Biochemist: How does the starting design, a 73-residue minibinder, sit on its target, a WGR domain-containing protein from Chromatiaceae?

Target: MGQRWINPEKARYYRVVLEQDLFGVWNLIACWGGLHSRRGGMRVTALASLDAGVAALDGIAKRRRQRGYVPMLPPPDPSAW

Starting design: QQLPYLSEWQQFRLATRTYRLMKRNYGVPEGPILRFDVGGDSDTEAPEEEEPDPNATYIDVNLSEEQAEAILQ

Here is the predicted structure of the unmutated complex.
Amino acid sequence: MGQRWINPEKARYYRVVLEQDLFGVWNLIACWGGLHSRRGGMRVTALASLDAGVAALDGIAKRRRQRGYVPMLPPPDPSAW
Amino acid sequence: QQLPYLSEWQQFRLATRTYRLMKRNYGVPEGPILRFDVGGDSDTEAPEEEEPDPNATYIDVNLSEEQAEAILQ
Repeated sequence: MGQRWINPEKARYYRVVLEQDLFGVWNLIACWGGLHSRRGGMRVTALASLDAGVAALDGIAKRRRQRGYVPMLPPPDPSAW
Repeated sequence: QQLPYLSEWQQFRLATRTYRLMKRNYGVPEGPILRFDVGGDSDTEAPEEEEPDPNATYIDVNLSEEQAEAILQ
């Protein structure tokens, strides 16, 4: 489960994924940076529940839109890295 | 196998693997913000951060291209 946003004017992306870890804890994994860059940022946030993750995604979507990002489907996964 | 640019997938893989190494030191629920720079000799990543969090711990991760390749593989 995940969402992706692109700011085409700044050539930046913002991507979030909800994943369960080995302990059954839901994590929000956020990654951001330039589309063609050697730099980037990330953060992992543990969540109390999947519902908390969904609420967090809604807030992120609103903030991304306010900053000029548009939602875009992620590109197909090129085979294992 | 040079990595002058990181794709979104490479950034995601690098971030999750580095976070896993650091998880023991910070615990949960709020991990640090990791800022990656691969093979750069300029530290100019700060202007590209759009949402600074004054309460977050920031960790700068400066990697050589060899180190990044090792983490990605």

Structural biologist: The binder's helix lays Phe12 and Tyr19 across the target's strands, while its own strand makes backbone hydrogen bonds with target Arg38, Gly40 and Met42. An acidic loop brings binder Glu50, Glu51 and Asp53 to several target arginines. All structures and outcomes here are computed by modelling interfaces and scoring them, and none is measured. Each trial is compared with the parent, the best design so far, and its swaps carry forward only if it ranks better.

Biochemist: What does Pro47Tyr do in the binder's acidic loop?

Structural biologist: Predicted binding is about the same. Proline has no consistent partner, whereas tyrosine hydrogen-bonds to target Arg12 and rests against Arg39 and Gly40. These added contacts bring no clear benefit, so the parent stays.

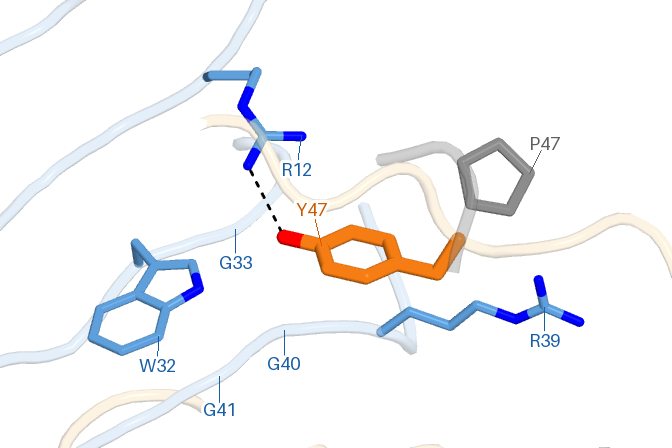
Pro47Tyr is shown near target Arg12, Arg39 and Gly40, with the old side chain gray, the new one orange and target residues blue. Throughout, dashed lines are the polar contacts of just the one model drawn; the text follows the consensus of the predictions, so the two can differ.

Biochemist: What about Trp9Asp + Leu34Met, in the helix and strand?

Structural biologist: The modelled interface improves, and this becomes the parent. Trp9 lies against target Arg15, Pro78 and Trp81; aspartate trades that for a salt bridge to Arg15. Met34 keeps leucine's backbone bond and packing with target Met42. Charge pairing or methionine's flexible fit could help, but the trial cannot separate them.

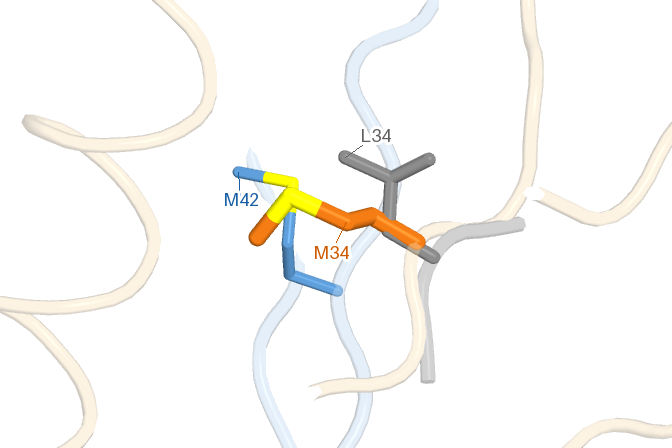
Leu34Met is shown beside target Met42.

Biochemist: How does Ser7Tyr + Phe36Gln fare?

Structural biologist: It ranks far worse, and the binder can no longer be placed reliably. In the parent, loop residue Ser7 grazes target His36, while Phe36 covers target Arg39, Gly40 and Gly41 and bonds to Gly40's backbone. Glycines leave room for a flat ring, so losing it may hurt, though the bulkier residue at position 7 could too.

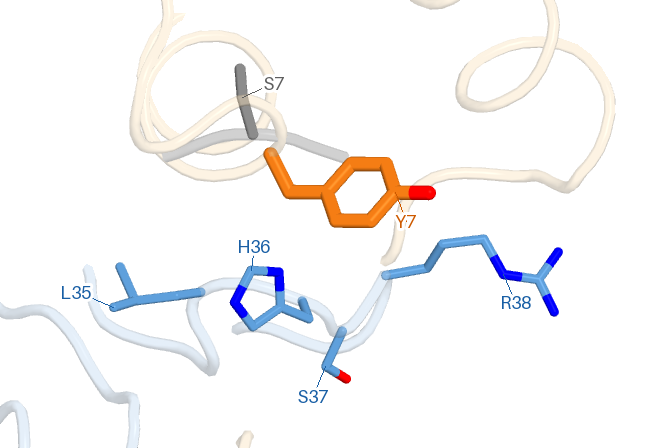
Ser7Tyr appears with target Leu35, His36, Ser37 and Arg38.

Biochemist: And Ala46Gly, in the acidic loop?

Structural biologist: The swap is predicted to be harmless, with no gain to carry forward. Either residue only brushes target Arg39, suggesting that alanine's methyl group contributes little.

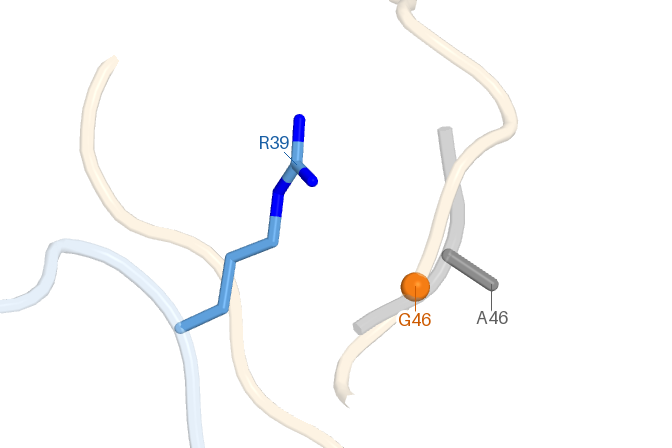
Ala46Gly is drawn next to target Arg39.

Biochemist: What happens with Asp37Ser + Thr44Pro?

Structural biologist: Computed binding holds roughly level. On the binder's strand, Ser37 still touches target Arg39 but lacks aspartate's salt bridge, and in the loop Pro44 loses threonine's faint contact with that arginine. The bridge looks dispensable, although a new one between binder Glu50 and target Lys10 may compensate.

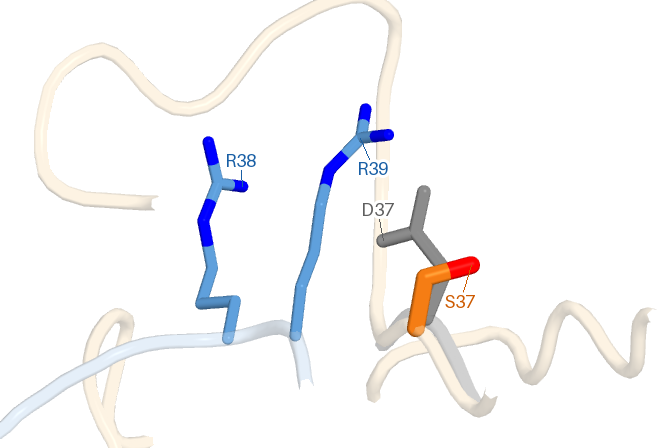
Asp37Ser is shown with target Arg38 and Arg39.

Biochemist: How does Phe12Tyr + Ile33Trp compare?

Structural biologist: Predicted binding is weaker. On the helix, Tyr12 retains target Arg15, Val17 and Cys31 but loses Ile29. On the strand, Trp33 meets target Trp32 and Arg43 as isoleucine does, yet Arg43 loses its bonds to binder Gly31 and Asp53. Either larger side chain might fit poorly.

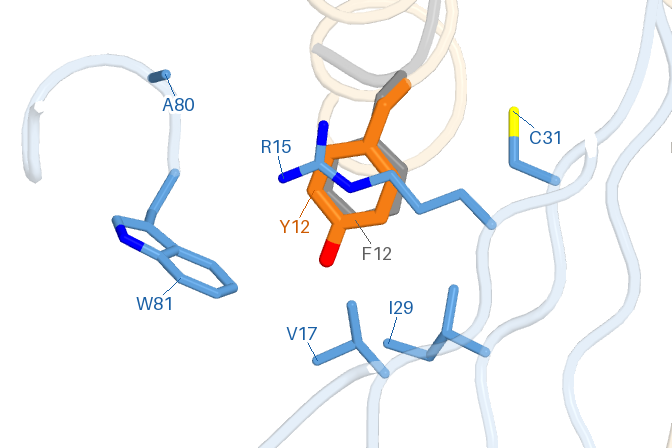
Phe12Tyr appears among target Arg15, Val17, Ile29 and Cys31.

Biochemist: What does the charge reversal Glu48Lys do?

Structural biologist: It ranks about level with the parent. This loop position loses a backbone hydrogen bond to target Arg12, while the binder's helix gains contacts with target Trp81. Negative charge does not seem essential here.

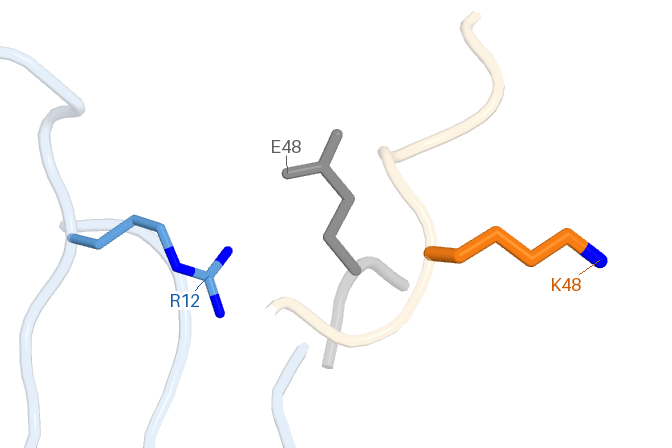
Glu48Lys is drawn near target Arg12.

Biochemist: And Ile33Gln on its own?

Structural biologist: The modelled interface deteriorates. Glutamine still lies against target Trp32 and Arg43, but Arg43 again loses its bonds to binder Gly31 and Asp53. Compact, nonpolar isoleucine may hold that arginine in place, which would also fit the tryptophan variant.

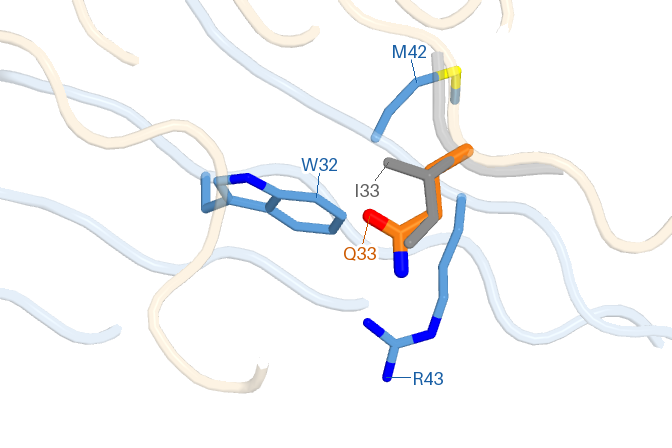
Ile33Gln is shown with target Trp32, Met42 and Arg43.

Biochemist: What comes of Phe12His?

Structural biologist: Computed binding goes down. Phenylalanine reaches target Arg15, Val17, Ile29 and Cys31, whereas histidine keeps only Arg15. This largely hydrophobic patch seems to prefer a nonpolar ring, consistent with the tyrosine variant as well.

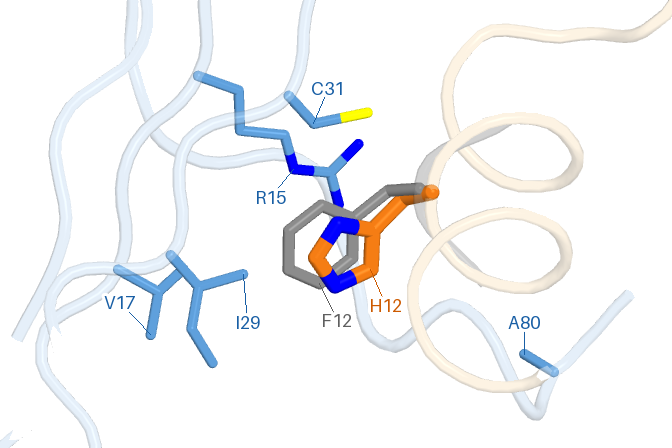
Phe12His appears beside target Arg15, Val17, Ile29 and Cys31.

Biochemist: How about Glu8Tyr + Gln11Leu + Tyr19Leu, all in the helix?

Structural biologist: Together they are predicted to be very harmful, leaving no trustworthy binding arrangement. In the parent, Glu8 forms a salt bridge with target Arg4, Gln11 hydrogen-bonds to target Tyr13 and Gly34, and Tyr19 leans on target Met42 and Val44. The swaps remove a charge, an amide and a ring at once, so the blame cannot be divided.

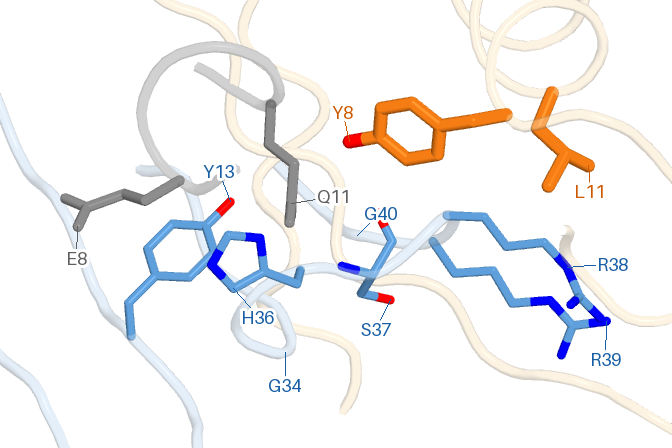
Gln11Leu and Glu8Tyr are laid onto the parent's pose near target Tyr13, Gly34 and His36.

Biochemist: What does Arg20Leu do, farther along the helix?

Structural biologist: Predicted binding is stronger, making this the new parent. Arginine forms a salt bridge with target Glu19, while leucine finds no regular partner in this model. The contacts do not explain the gain.

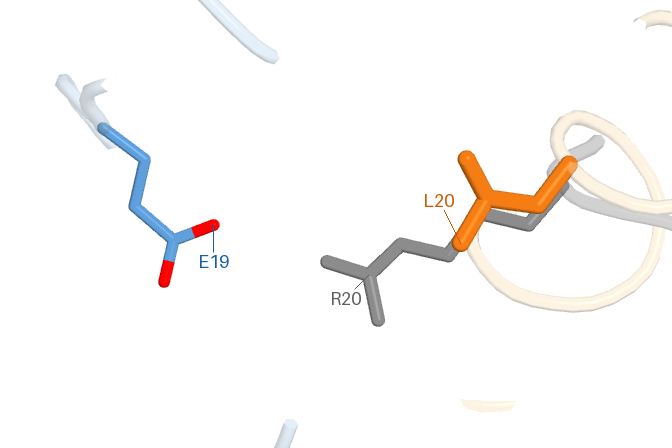
Arg20Leu is shown near target Glu19.

Biochemist: And Met34Leu + Thr44Glu?

Structural biologist: That pair ranks worse. Leu34 preserves the backbone bond and packing with target Met42, and Glu44 loses threonine's light touch on target Arg38 and Arg39. A preference for methionine over leucine would fit the earlier gain, but neither trial isolates position 34.

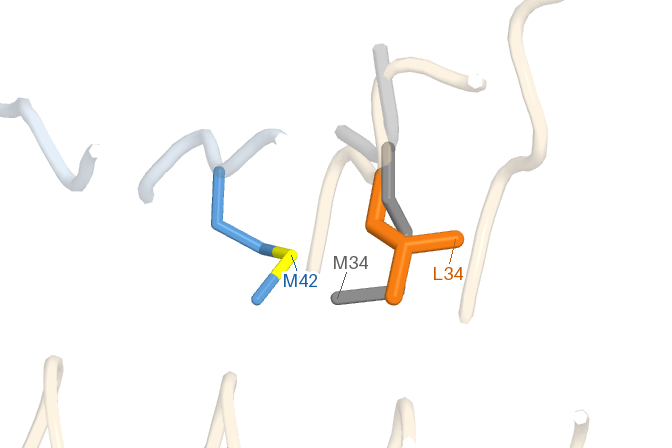
Met34Leu is drawn against target Met42.

Biochemist: What happens with Pro32Ala + Met34Phe + Pro47Tyr?

Structural biologist: Computed binding goes up, and all three swaps enter the parent. Ala32, like proline, only skims the target, and Phe34 keeps the backbone bond and packing with target Met42. Where Pro47 meets only target Arg39, tyrosine also spreads over Arg12, Gly33 and Gly40. That coverage may help, but Pro47Tyr alone is neutral in the starting design, so it cannot simply take the credit.

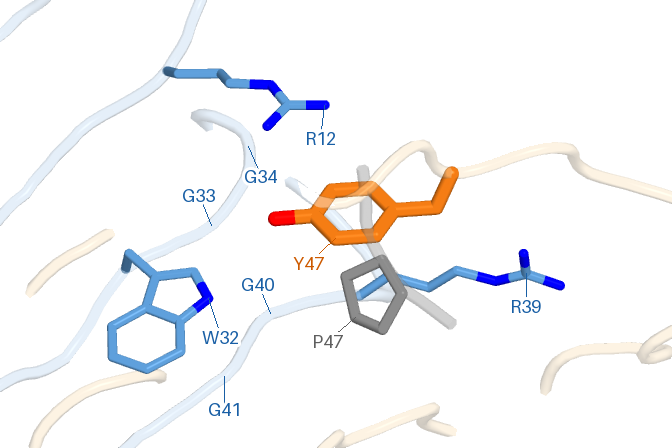
Pro47Tyr appears with target Arg12, Gly33, Arg39 and Gly40.

Biochemist: How does Glu50Met + Glu51Thr fare in the loop?

Structural biologist: It is predicted to be harmful. Glu50 forms salt bridges with target Arg12 and Arg64 and a hydrogen bond with Tyr69, while Glu51 pairs with target Arg64 and Arg67. Met50 has no lasting contact and Thr51 merely grazes Arg67. This basic patch probably needs negative charge opposite it.

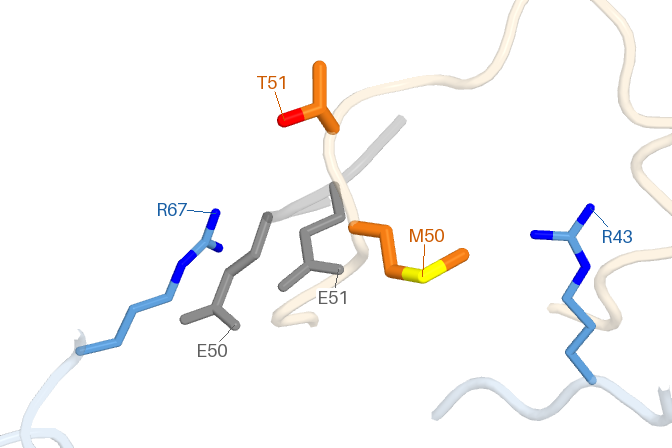
Glu50Met and Glu51Thr are shown with target Arg43 and Arg67.

Biochemist: What about Gln11Arg, in the helix?

Structural biologist: Predicted binding is far weaker. Glutamine hydrogen-bonds to target Tyr13 and the Gly34 backbone. Arginine adds bonds to the backbone of target Leu35 and Ser37 but drops the one to Tyr13, and binder Glu8 loses its salt bridge to target Arg15. Despite the new bonds, a long, positive side chain may suit this arginine-rich surface poorly.

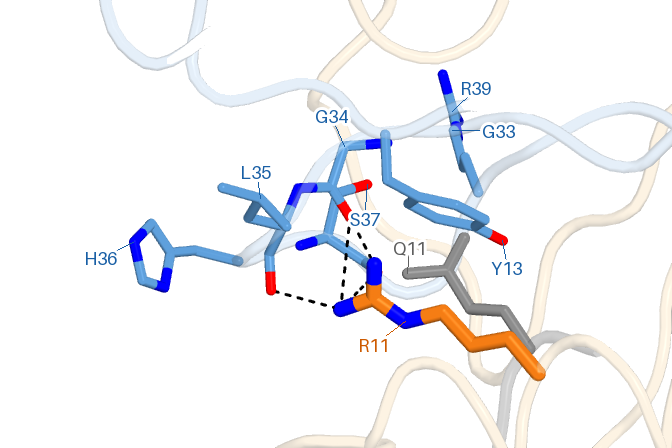
Gln11Arg is drawn among target Tyr13, Gly34, Leu35 and Ser37.

Biochemist: And Ala46Leu + Tyr47Phe + Asp53Thr?

Structural biologist: With these loop swaps, the modelled interface deteriorates. Leu46 gains only a glancing contact with target Arg39, and Phe47 keeps tyrosine's neighbours. Thr53 replaces a salt bridge to target Arg43 with a hydrogen bond. The lost charge is a plausible cause, though the other swaps may contribute.

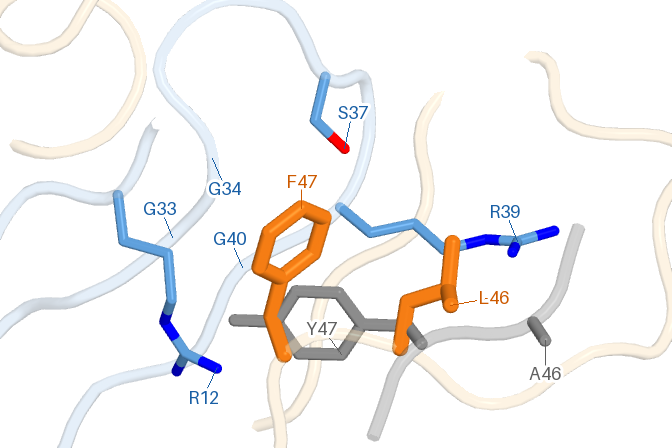
Tyr47Phe and Ala46Leu appear near target Arg12, Gly33, Arg39 and Gly40.

Biochemist: What comes of Tyr5Gln + Val38Asp + Glu51Thr?

Structural biologist: Computed binding goes down sharply. Near the binder's amino terminus, Gln5 keeps target His36 but loses Ser37. Asp38 gains a salt bridge to target Arg39 while giving up valine's backbone bond to target Arg38, and Thr51 loses the bridges to target Arg64 and Arg67. Frayed strand pairing and reduced loop charge could both matter.

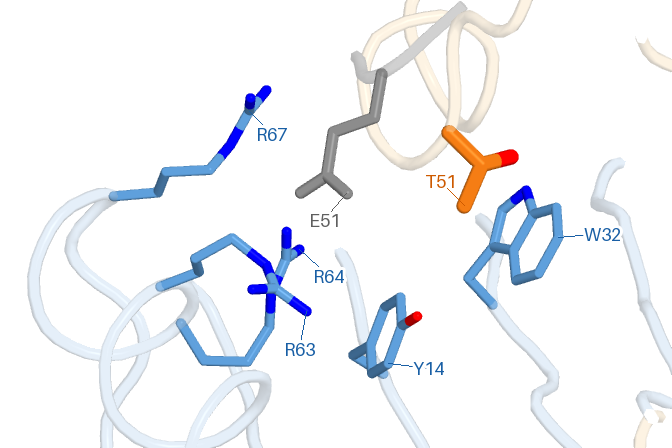
Glu51Thr is shown with target Arg63, Arg64 and Arg67.

Biochemist: How does Pro4Leu + Val38Ile compare?

Structural biologist: Predicted binding is essentially unchanged, so the parent stays. Leu4 loses proline's backbone hydrogen bond to target Arg38, but Ile38 keeps the strand's bond to that residue. Isoleucine branches like valine, which probably preserves the strand's shape.

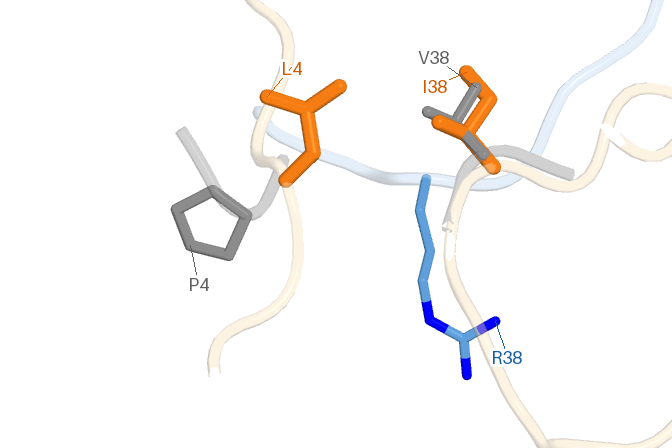
Val38Ile and Pro4Leu are drawn beside target Arg38.

Biochemist: Which design is best overall?

Structural biologist: The one carrying Trp9Asp + Arg20Leu + Pro32Ala + Leu34Phe + Pro47Tyr. It ranks far better than the start, and its interface is predicted with confidence.

Final design: QQLPYLSEDQQFRLATRTYLLMKRNYGVPEGAIFRFDVGGDSDTEAYEEEEPDPNATYIDVNLSEEQAEAILQ

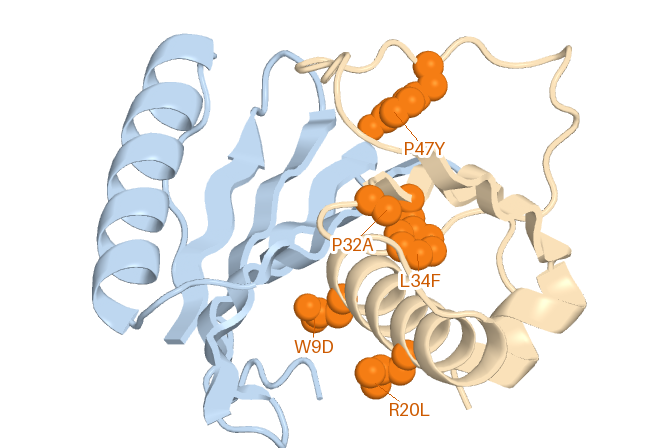
The whole final complex shows the target in pale blue and the binder in pale orange, with side chains that differ from the start as orange spheres.

Biochemist: So what does this target want from a binder?

Structural biologist: The predictions favor a neutral amide at binder position 11 for target Tyr13, a nonpolar ring at 12 for the patch around target Val17, and a compact hydrophobic residue at 33 beside target Trp32 and Arg43. Single swaps support those choices, along with leucine over arginine at 20.

Combined swaps point less firmly to acids at binder positions 8, 9, 50, 51 and 53, facing target arginines. They also suggest methionine or phenylalanine at 34, aromatic rings at 36 and 47 over the target's glycines, and valine or isoleucine at 38 to maintain strand pairing. The predictions argue against arginine at 11, polar replacements at 12 or 33, and stripping the loop acids that face target Arg43, Arg64 and Arg67.